# Fitting a minibinder to a Treponema DUF2225 protein

The target is a DUF2225 domain-containing protein from Treponema, and the sequence used here may be just one domain of it. The site is a mostly helical surface, and the binder is a 64-residue miniprotein with three helices. All structures and binding effects here are computer predictions, not measurements.

Target sequence: MYIKKKEEPQKAAKISFWSKDKKFICPVCNKEFEREELFQGRTSAGDLTDELHRLYVPTQRYGEVFPLIYSVGACPRCHLSLLWGDFQALKDDKKSIERLRNDEYNRKKAVEAIFPHYDVKRARNLLDGAAMYYLAILSYEKMDIGYSPTFKRAMLSVRLAWICNELERKIPGYHYDFVAQSFYKKALFFYGQTLVNETNGTEPVGNLGSYGPDVDFNYGYNGIIYMNAILEYKYGQTDDMNLRFKKFGENKRSIARIFGIGKSSKEKPGPLLNHARDLYDKLNKELHDANSIEADIEDDEDENGGEDS

Starting binder: MTYKEQLEKAVEEVAKKEGKVTERQVERFVIVLATTMFNDLSEDDELTMKELDEVKDEVLKALK

Here is the predicted structure of the unmutated complex.
Amino acid sequence: MYIKKKEEPQKAAKISFWSKDKKFICPVCNKEFEREELFQGRTSAGDLTDELHRLYVPTQRYGEVFPLIYSVGACPRCHLSLLWGDFQALKDDKKSIERLRNDEYNRKKAVEAIFPHYDVKRARNLLDGAAMYYLAILSYEKMDIGYSPTFKRAMLSVRLAWICNELERKIPGYHYDFVAQSFYKKALFFYGQTLVNETNGTEPVGNLGSYGPDVDFNYGYNGIIYMNAILEYKYGQTDDMNLRFKKFGENKRSIARIFGIGKSSKEKPGPLLNHARDLYDKLNKELHDANSIEADIEDDEDENGGEDS
Amino acid sequence: MTYKEQLEKAVEEVAKKEGKVTERQVERFVIVLATTMFNDLSEDDELTMKELDEVKDEVLKALK
């Protein structure tokens, strides 16, 4: 027997804290600041999307929690924003520091234009997290290839698109779904460039601590291959369909290696493997449908094949 | 897709969903496109912004 109790609205309990034992010093402007961290046990994990994005079920005690917004930090003075591990690595890189110092006004202006009234000093909300992500994308644009800035911009861009989708749900008057589309296109560009740069050796990704794409699991280099393919499928250009289908063919072959078509596998049921198989089937269908359309066109041309040439 | 086509598609989606589109919404879309454009803006940045402003004006005129 089930009795539904009417629940009163409840203010969300505290979900984050400032790590007092870890002090960061901004390598660009020397401002001391602290890391905001999510408490353990404040999330209830939900579904994994076909973009390898972990969704979280809202809870009555903690409400909606977005763990990915805590993976970047922002200097409270100059708004340099990075994945937390890169603040220390940047310390001795005078060329990158000079470029970042000269870009302070530009990054602040660009981010304010998209995410008005963001604040990097308070306990971050979703808007502040989105702003910090865009600050990070702009910051990595100025950094040396030794930091793997192409891949980091790819990963940060797809995460920002996810954050913007959540912002659209919460604040529909600002059209964050359109902003999300822009960052999905950036993510696709940077994921594609990441694979090119790995292949030609100009910016290898082999020693990164995590390949994301989300913060809940490291899907490795195969995750990069999969993300490039799914982003092309969902957000790629449709103006040149021959180019699009060529990319689908290339991507189909690349993701097939993830789940071992034509090989036996000791362990099949990983979430990456399942999504890769699903995407492989979708790409096959697109290519099959395209070939059927071309066959129909060729049949019509055979009807006209006796023409003047 | 061109920036004009992206702007026109966004305007159409808003008109379908909300029944009308405002000048402020169009300006929001232009700002997003101008700010988030791919790659380094080259010495052609002013031309690209001029083209985007012209498309904005065409779309706003069409809304009247």

Residues numbered up to 64 are the binder's, and higher numbers are the target's. The site has a hydrophobic stretch around Ile114, Phe178 and Val179, flanked by His175 toward one end and Lys186 toward the other. The binder lays helix 2 along it. Each trial mutates the incumbent, the best design so far, and is judged against it.

## Helix 2 and the loop that follows

Trial 1 changes arginine 24 to valine and phenylalanine 38 to tryptophan, and the pair is expected to hurt. Arg24, on helix 2, has no stable target contact, while Phe38, in the following loop, rests against Lys186 and Phe189. The larger ring may fit poorly, but the variant cannot be placed reliably and neither mutation is isolated.

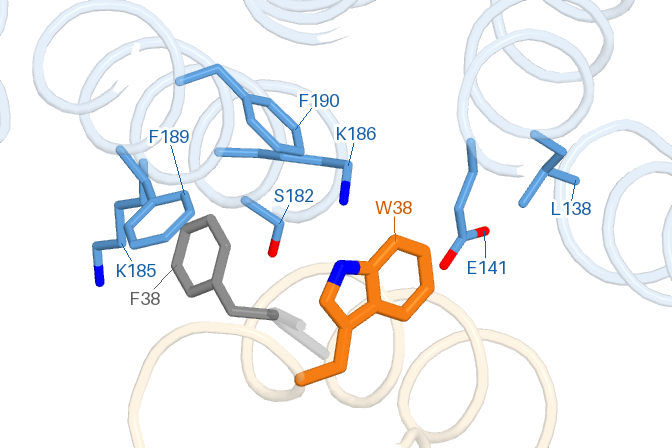
Phenylalanine 38 to tryptophan near Lys186 and Phe189, with the old side chain in gray, the new one in orange and target residues in blue. The close-ups each come from a single predicted structure, whose polar contacts are dashed; the text counts only contacts that most of the models share.

Trial 2 takes glutamine 25 to phenylalanine and valine 32 to isoleucine, with no appreciable change in predicted affinity. Position 25 trades its hydrogen bond to His175 for contact with Phe178, and Ile32 additionally reaches Ile114. Phe29 loses His175 and Leu33 loses Phe178, so gains and losses may cancel. The incumbent stays.

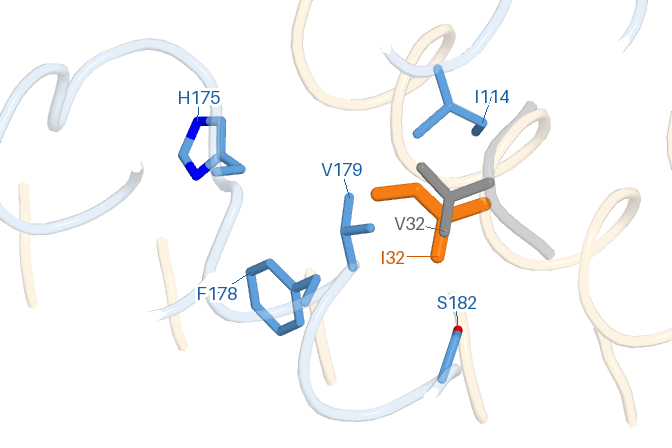
Valine 32 to isoleucine beside Ile114, Phe178 and Val179.

In trial 3, glutamate 18 to asparagine and glutamine 25 to proline are expected to reduce affinity sharply. Glu18, on helix 1, only grazes His175, whereas Gln25 hydrogen-bonds to it. Proline cannot supply that bond and may distort helix 2, though there is no dependable model of the complex to check.

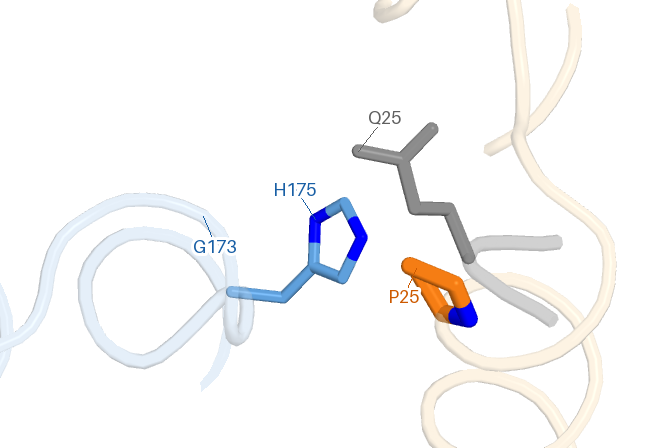
Glutamine 25 to proline near Gly173 and His175.

Trial 4 pairs methionine 37 to threonine with aspartate 40 to arginine, and the predicted effect is strongly negative. Met37 brushes Lys186 and Asp40 has no lasting contact. The binder's placement becomes uncertain, which these sparse contacts do not explain.

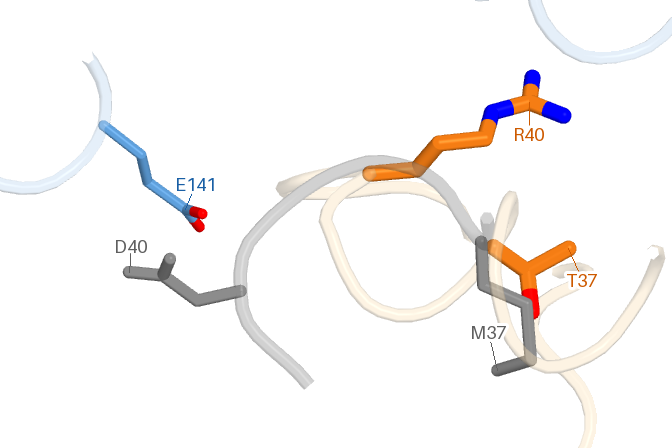
Methionine 37 to threonine and aspartate 40 to arginine, overlaid on the earlier pose near Glu141.

Phenylalanine 29 to tyrosine and threonine 36 to alanine, in trial 5, are expected to hurt. Phe29 lies against His175 and Phe178, and Thr36 against Ser182 and Phe183. No convincing binding mode emerges. The added hydroxyl may be hard to accommodate, or alanine may leave a gap.

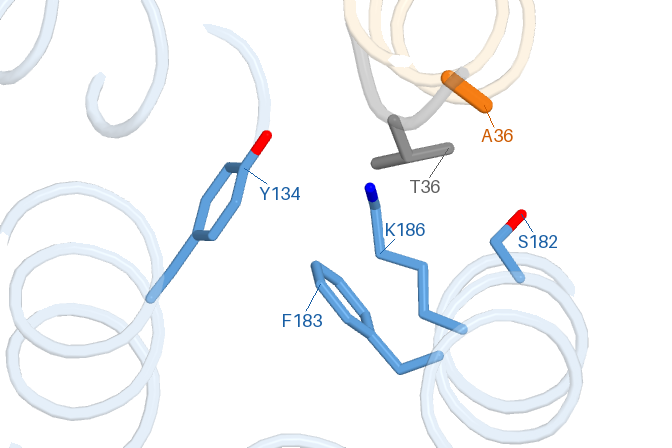
Threonine 36 to alanine, overlaid on the earlier pose beside Ser182, Phe183 and Lys186.

Trial 6 combines phenylalanine 29 to valine with phenylalanine 38 to tryptophan, for a large expected drop in affinity. Again the binder has no reliable placement. Valine probably cannot cover His175 and Phe178 as a ring does, but Trp38 could share the blame.

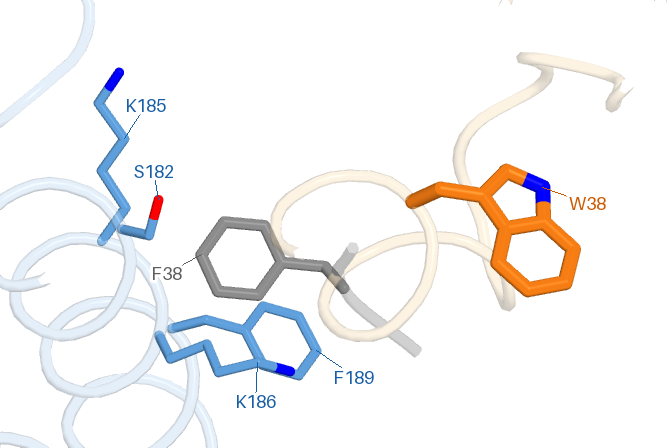
Phenylalanine 38 to tryptophan, overlaid on the earlier pose near Lys186 and Phe189.

## The flanks of helix 2, and helix 3

Trial 7 changes isoleucine 31 to glutamine and methionine 49 to phenylalanine, which together are expected to help. Ile31 touches only Ala113. Gln31 lies along Ala110, Ala113 and Ile114 and hydrogen-bonds to Tyr134, a sensible use of a carbon stem with a polar tip. Position 49, on helix 3, has no stable contact before or after. The binder also shifts, bringing Glu58 into a salt bridge with Lys185. Credit belongs to the pair, and both mutations enter the incumbent.

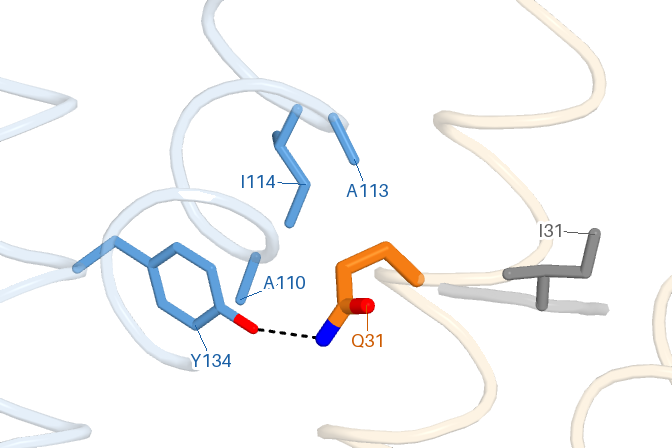
Isoleucine 31 to glutamine among Ala110, Ala113, Ile114 and Tyr134, with the old binder overlaid on the new pose.

For glutamine 25 to serine, trial 8, the predicted effect is negative. Gln25 now touches His175 without a hydrogen bond, and serine restores one. However, the binder moves, separating Thr36 from Phe183 and Ala62 from Phe178. The rearrangement may cost more than the bond repays.

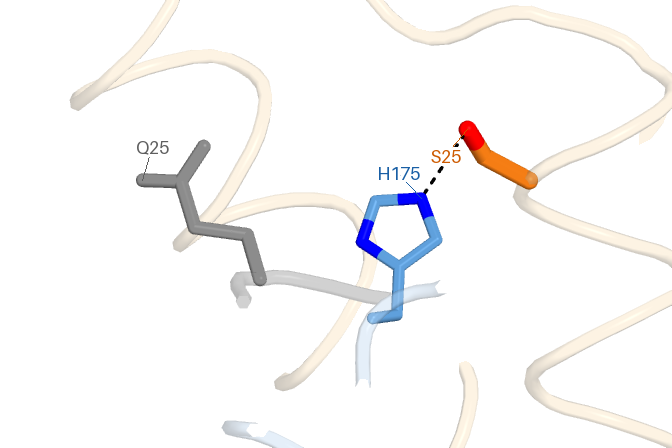
Glutamine 25 to serine beside His175, with the old binder overlaid on the new pose.

Trial 9, glutamate 58 to asparagine, is expected to enhance affinity greatly. The salt bridge from helix 3 to Lys185 disappears, and Asn58 finds no steady partner. Meanwhile helix 1 engages, with Val14 meeting Phe178 and Glu18 hydrogen-bonding to His175. Perhaps the bridge favored a less suitable orientation. Asn58 joins the incumbent.

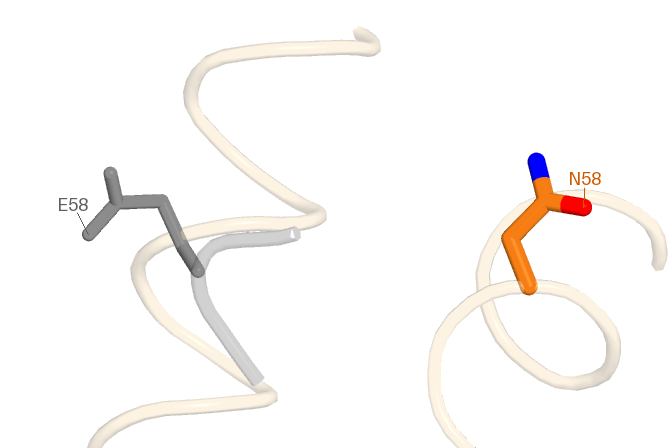
Glutamate 58 to asparagine, with the old binder overlaid on the new pose and no target residue close enough to draw.

## Along the faces of helices 1 and 2

Trial 10 turns glutamine 31 to serine and valine 32 to serine, and is expected to hurt badly. Gln31 reaches Tyr134, while Val32 nestles among Ile114, Phe178 and Val179. The variant has no trustworthy pose, plausibly because small polar side chains leave this hydrophobic patch poorly covered.

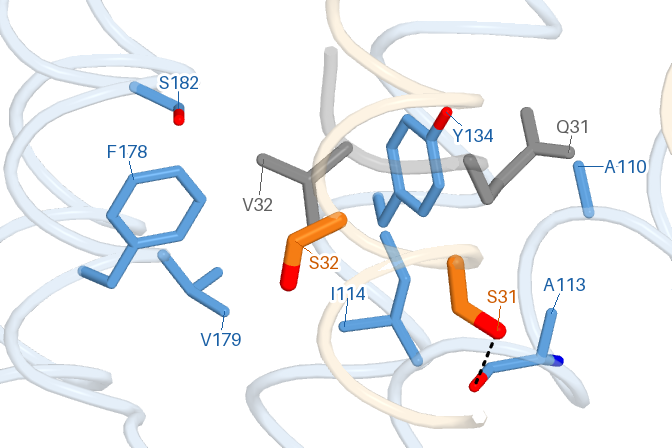
Glutamine 31 to serine and valine 32 to serine, facing Ile114, Tyr134, Phe178 and Val179.

Glutamate 27 to arginine, in trial 11, has a strongly negative predicted effect. Glu27 only skims Ala113, and arginine makes no lasting contact. Elsewhere, the Glu18 hydrogen bond to His175, the Thr35 backbone bond to Lys186 and a Phe49 contact with Ala110 vanish. The damage seems indirect.

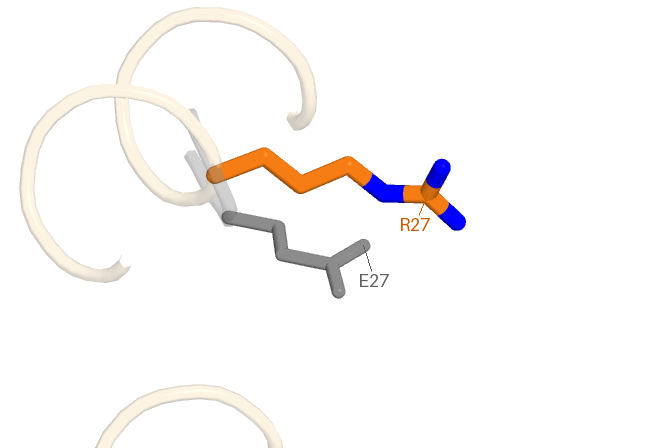
Glutamate 27 to arginine, with the old binder overlaid on the new pose and no target residue within drawing range.

In trial 12, valine 21 to proline and leucine 33 to glycine are expected to reduce affinity steeply. Val21 sits in a loop with no steady target contact, while Leu33 leans on Phe178. No credible pose is found. Glycine removes that side chain and may loosen the helix, though proline could also disturb the loop.

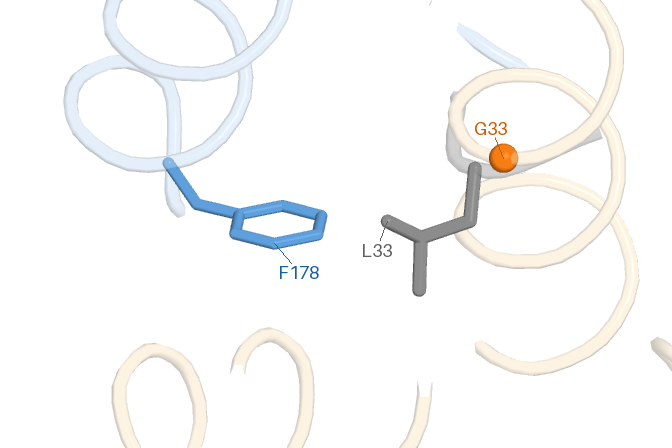
Leucine 33 to glycine opposite Phe178.

Trial 13 makes two mutations, glutamate 12 to arginine and glutamine 25 to serine, and the predicted effect is positive. Position 12, on helix 1, has no stable target contact either way. Ser25 keeps the hydrogen bond to His175 but gives up the packing, while Arg28 gains Val179 and Phe49 moves from Ala110 to Tyr105. Serine alone was expected to hurt in trial 8, so Arg12 or the Asn58 background may make the difference. Both mutations are carried forward.

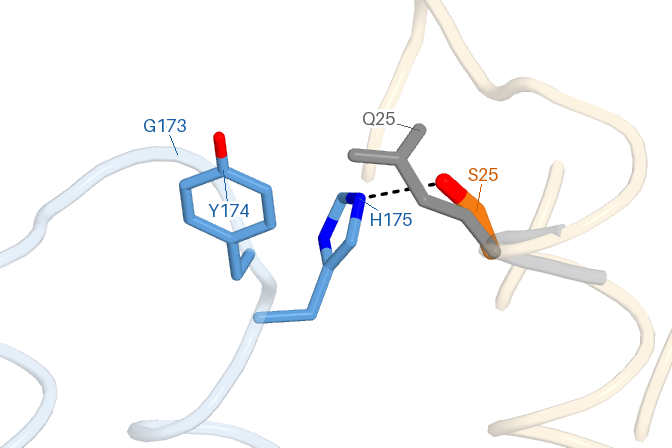
Glutamine 25 to serine near Gly173, Tyr174 and His175.

## The two ends of helix 2

Trial 14, phenylalanine 38 to aspartate, is expected to hurt severely. By now Phe38 contacts Lys186 through a backbone hydrogen bond. Aspartate forms a salt bridge with that lysine but also sits near Glu141, and helix 1 loses its hold on His175 and Phe178. Charge repulsion and the missing ring may both contribute.

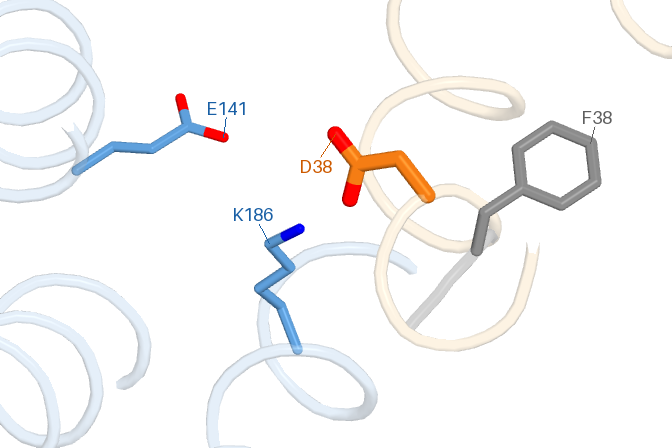
Phenylalanine 38 to aspartate near Glu141 and Lys186.

Trial 15 tests glutamate 27 to arginine on the current incumbent, and predicted affinity is essentially unchanged. Contact with Ala113 thins, but Arg24 gains a hydrogen bond to that residue's backbone. The contrast with trial 11 suggests that this mutation's effect depends on the surrounding sequence. Glu27 stays.

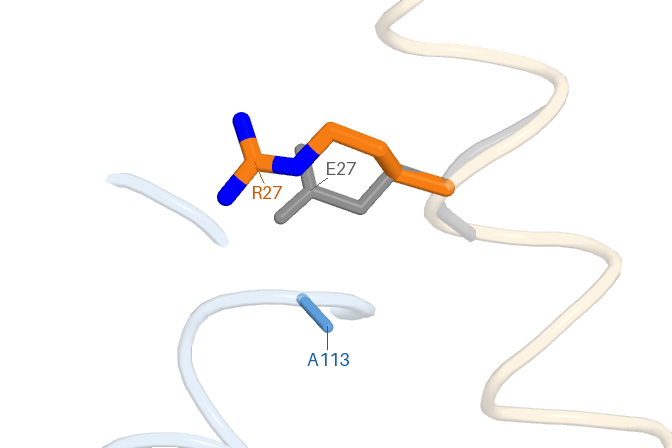
Glutamate 27 to arginine beside Ala113.

With arginine 24 to aspartate and arginine 28 to histidine, trial 16 is expected to reduce affinity substantially. Position 24 loses its contact with Pro116. Arg28 hydrogen-bonds to the backbones of Ile114 and Tyr174 and touches Val179, but histidine retains only packing against Ile114. Arginine's reach and multiple hydrogen-bond donors probably suit this spot, although the two mutations are not separated.

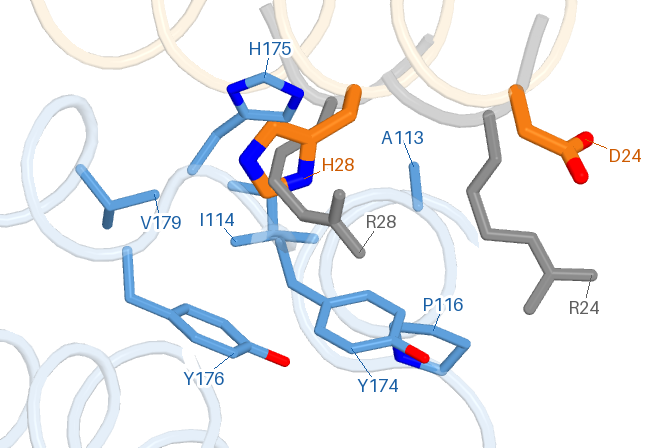
Arginine 24 to aspartate and arginine 28 to histidine near Ile114, Pro116, Tyr174 and Val179.

Trial 17 changes glutamate 27 to tryptophan, and the predicted effect is negative. The ring touches Ala113 just as glutamate does, while Gln31 loses its hydrogen bond to Tyr134 and Arg28 leaves Val179. The extra bulk may unsettle these neighbors.

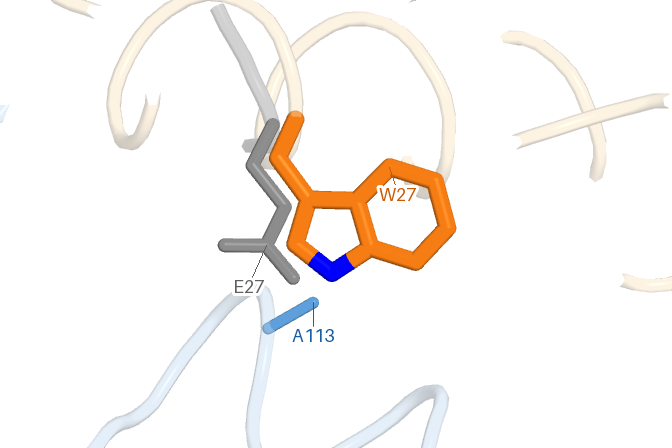
Glutamate 27 to tryptophan against Ala113.

## What this target wants

The best design comes from trial 13 and carries Arg12, Ser25, Gln31, Phe49 and Asn58. Its interface is modelled with confidence, and it is expected to bind far better than the starting design.

Final binder: MTYKEQLEKAVREVAKKEGKVTERSVERFVQVLATTMFNDLSEDDELTFKELDEVKDNVLKALK

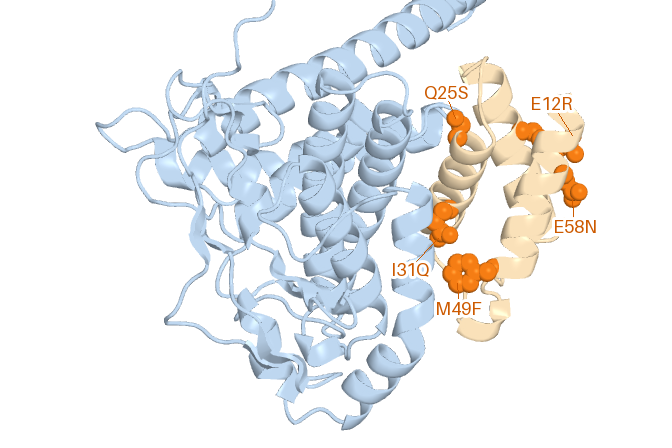
The final complex, with the target in pale blue, the binder in pale orange and the side chains that differ from the start as orange spheres.

The predictions favor an interface carried by helix 2. Hydrophobic Phe29, Val32 and Leu33 cover the patch around Phe178, joined by Val14, while Thr35 and Thr36 sit against Phe183. Around this core, the favored side chains offer hydrogen bonds: arginine at 28 for the Ile114 and Tyr174 backbones, glutamine at 31 for Tyr134, and Glu18 and Ser25 for His175. Phenylalanine is preferred at 38, and Phe49 lies against Tyr105, Asn106 and Lys109. Many of these preferences rest on paired mutations or modelled contacts alone.

The predictions argue against shrinking the core side chains, putting proline or glycine into helix 2, and placing tryptophan at 27 or aspartate at 38. They also caution against valuing a salt bridge for its own sake: at position 58, they favor a neutral asparagine that makes none.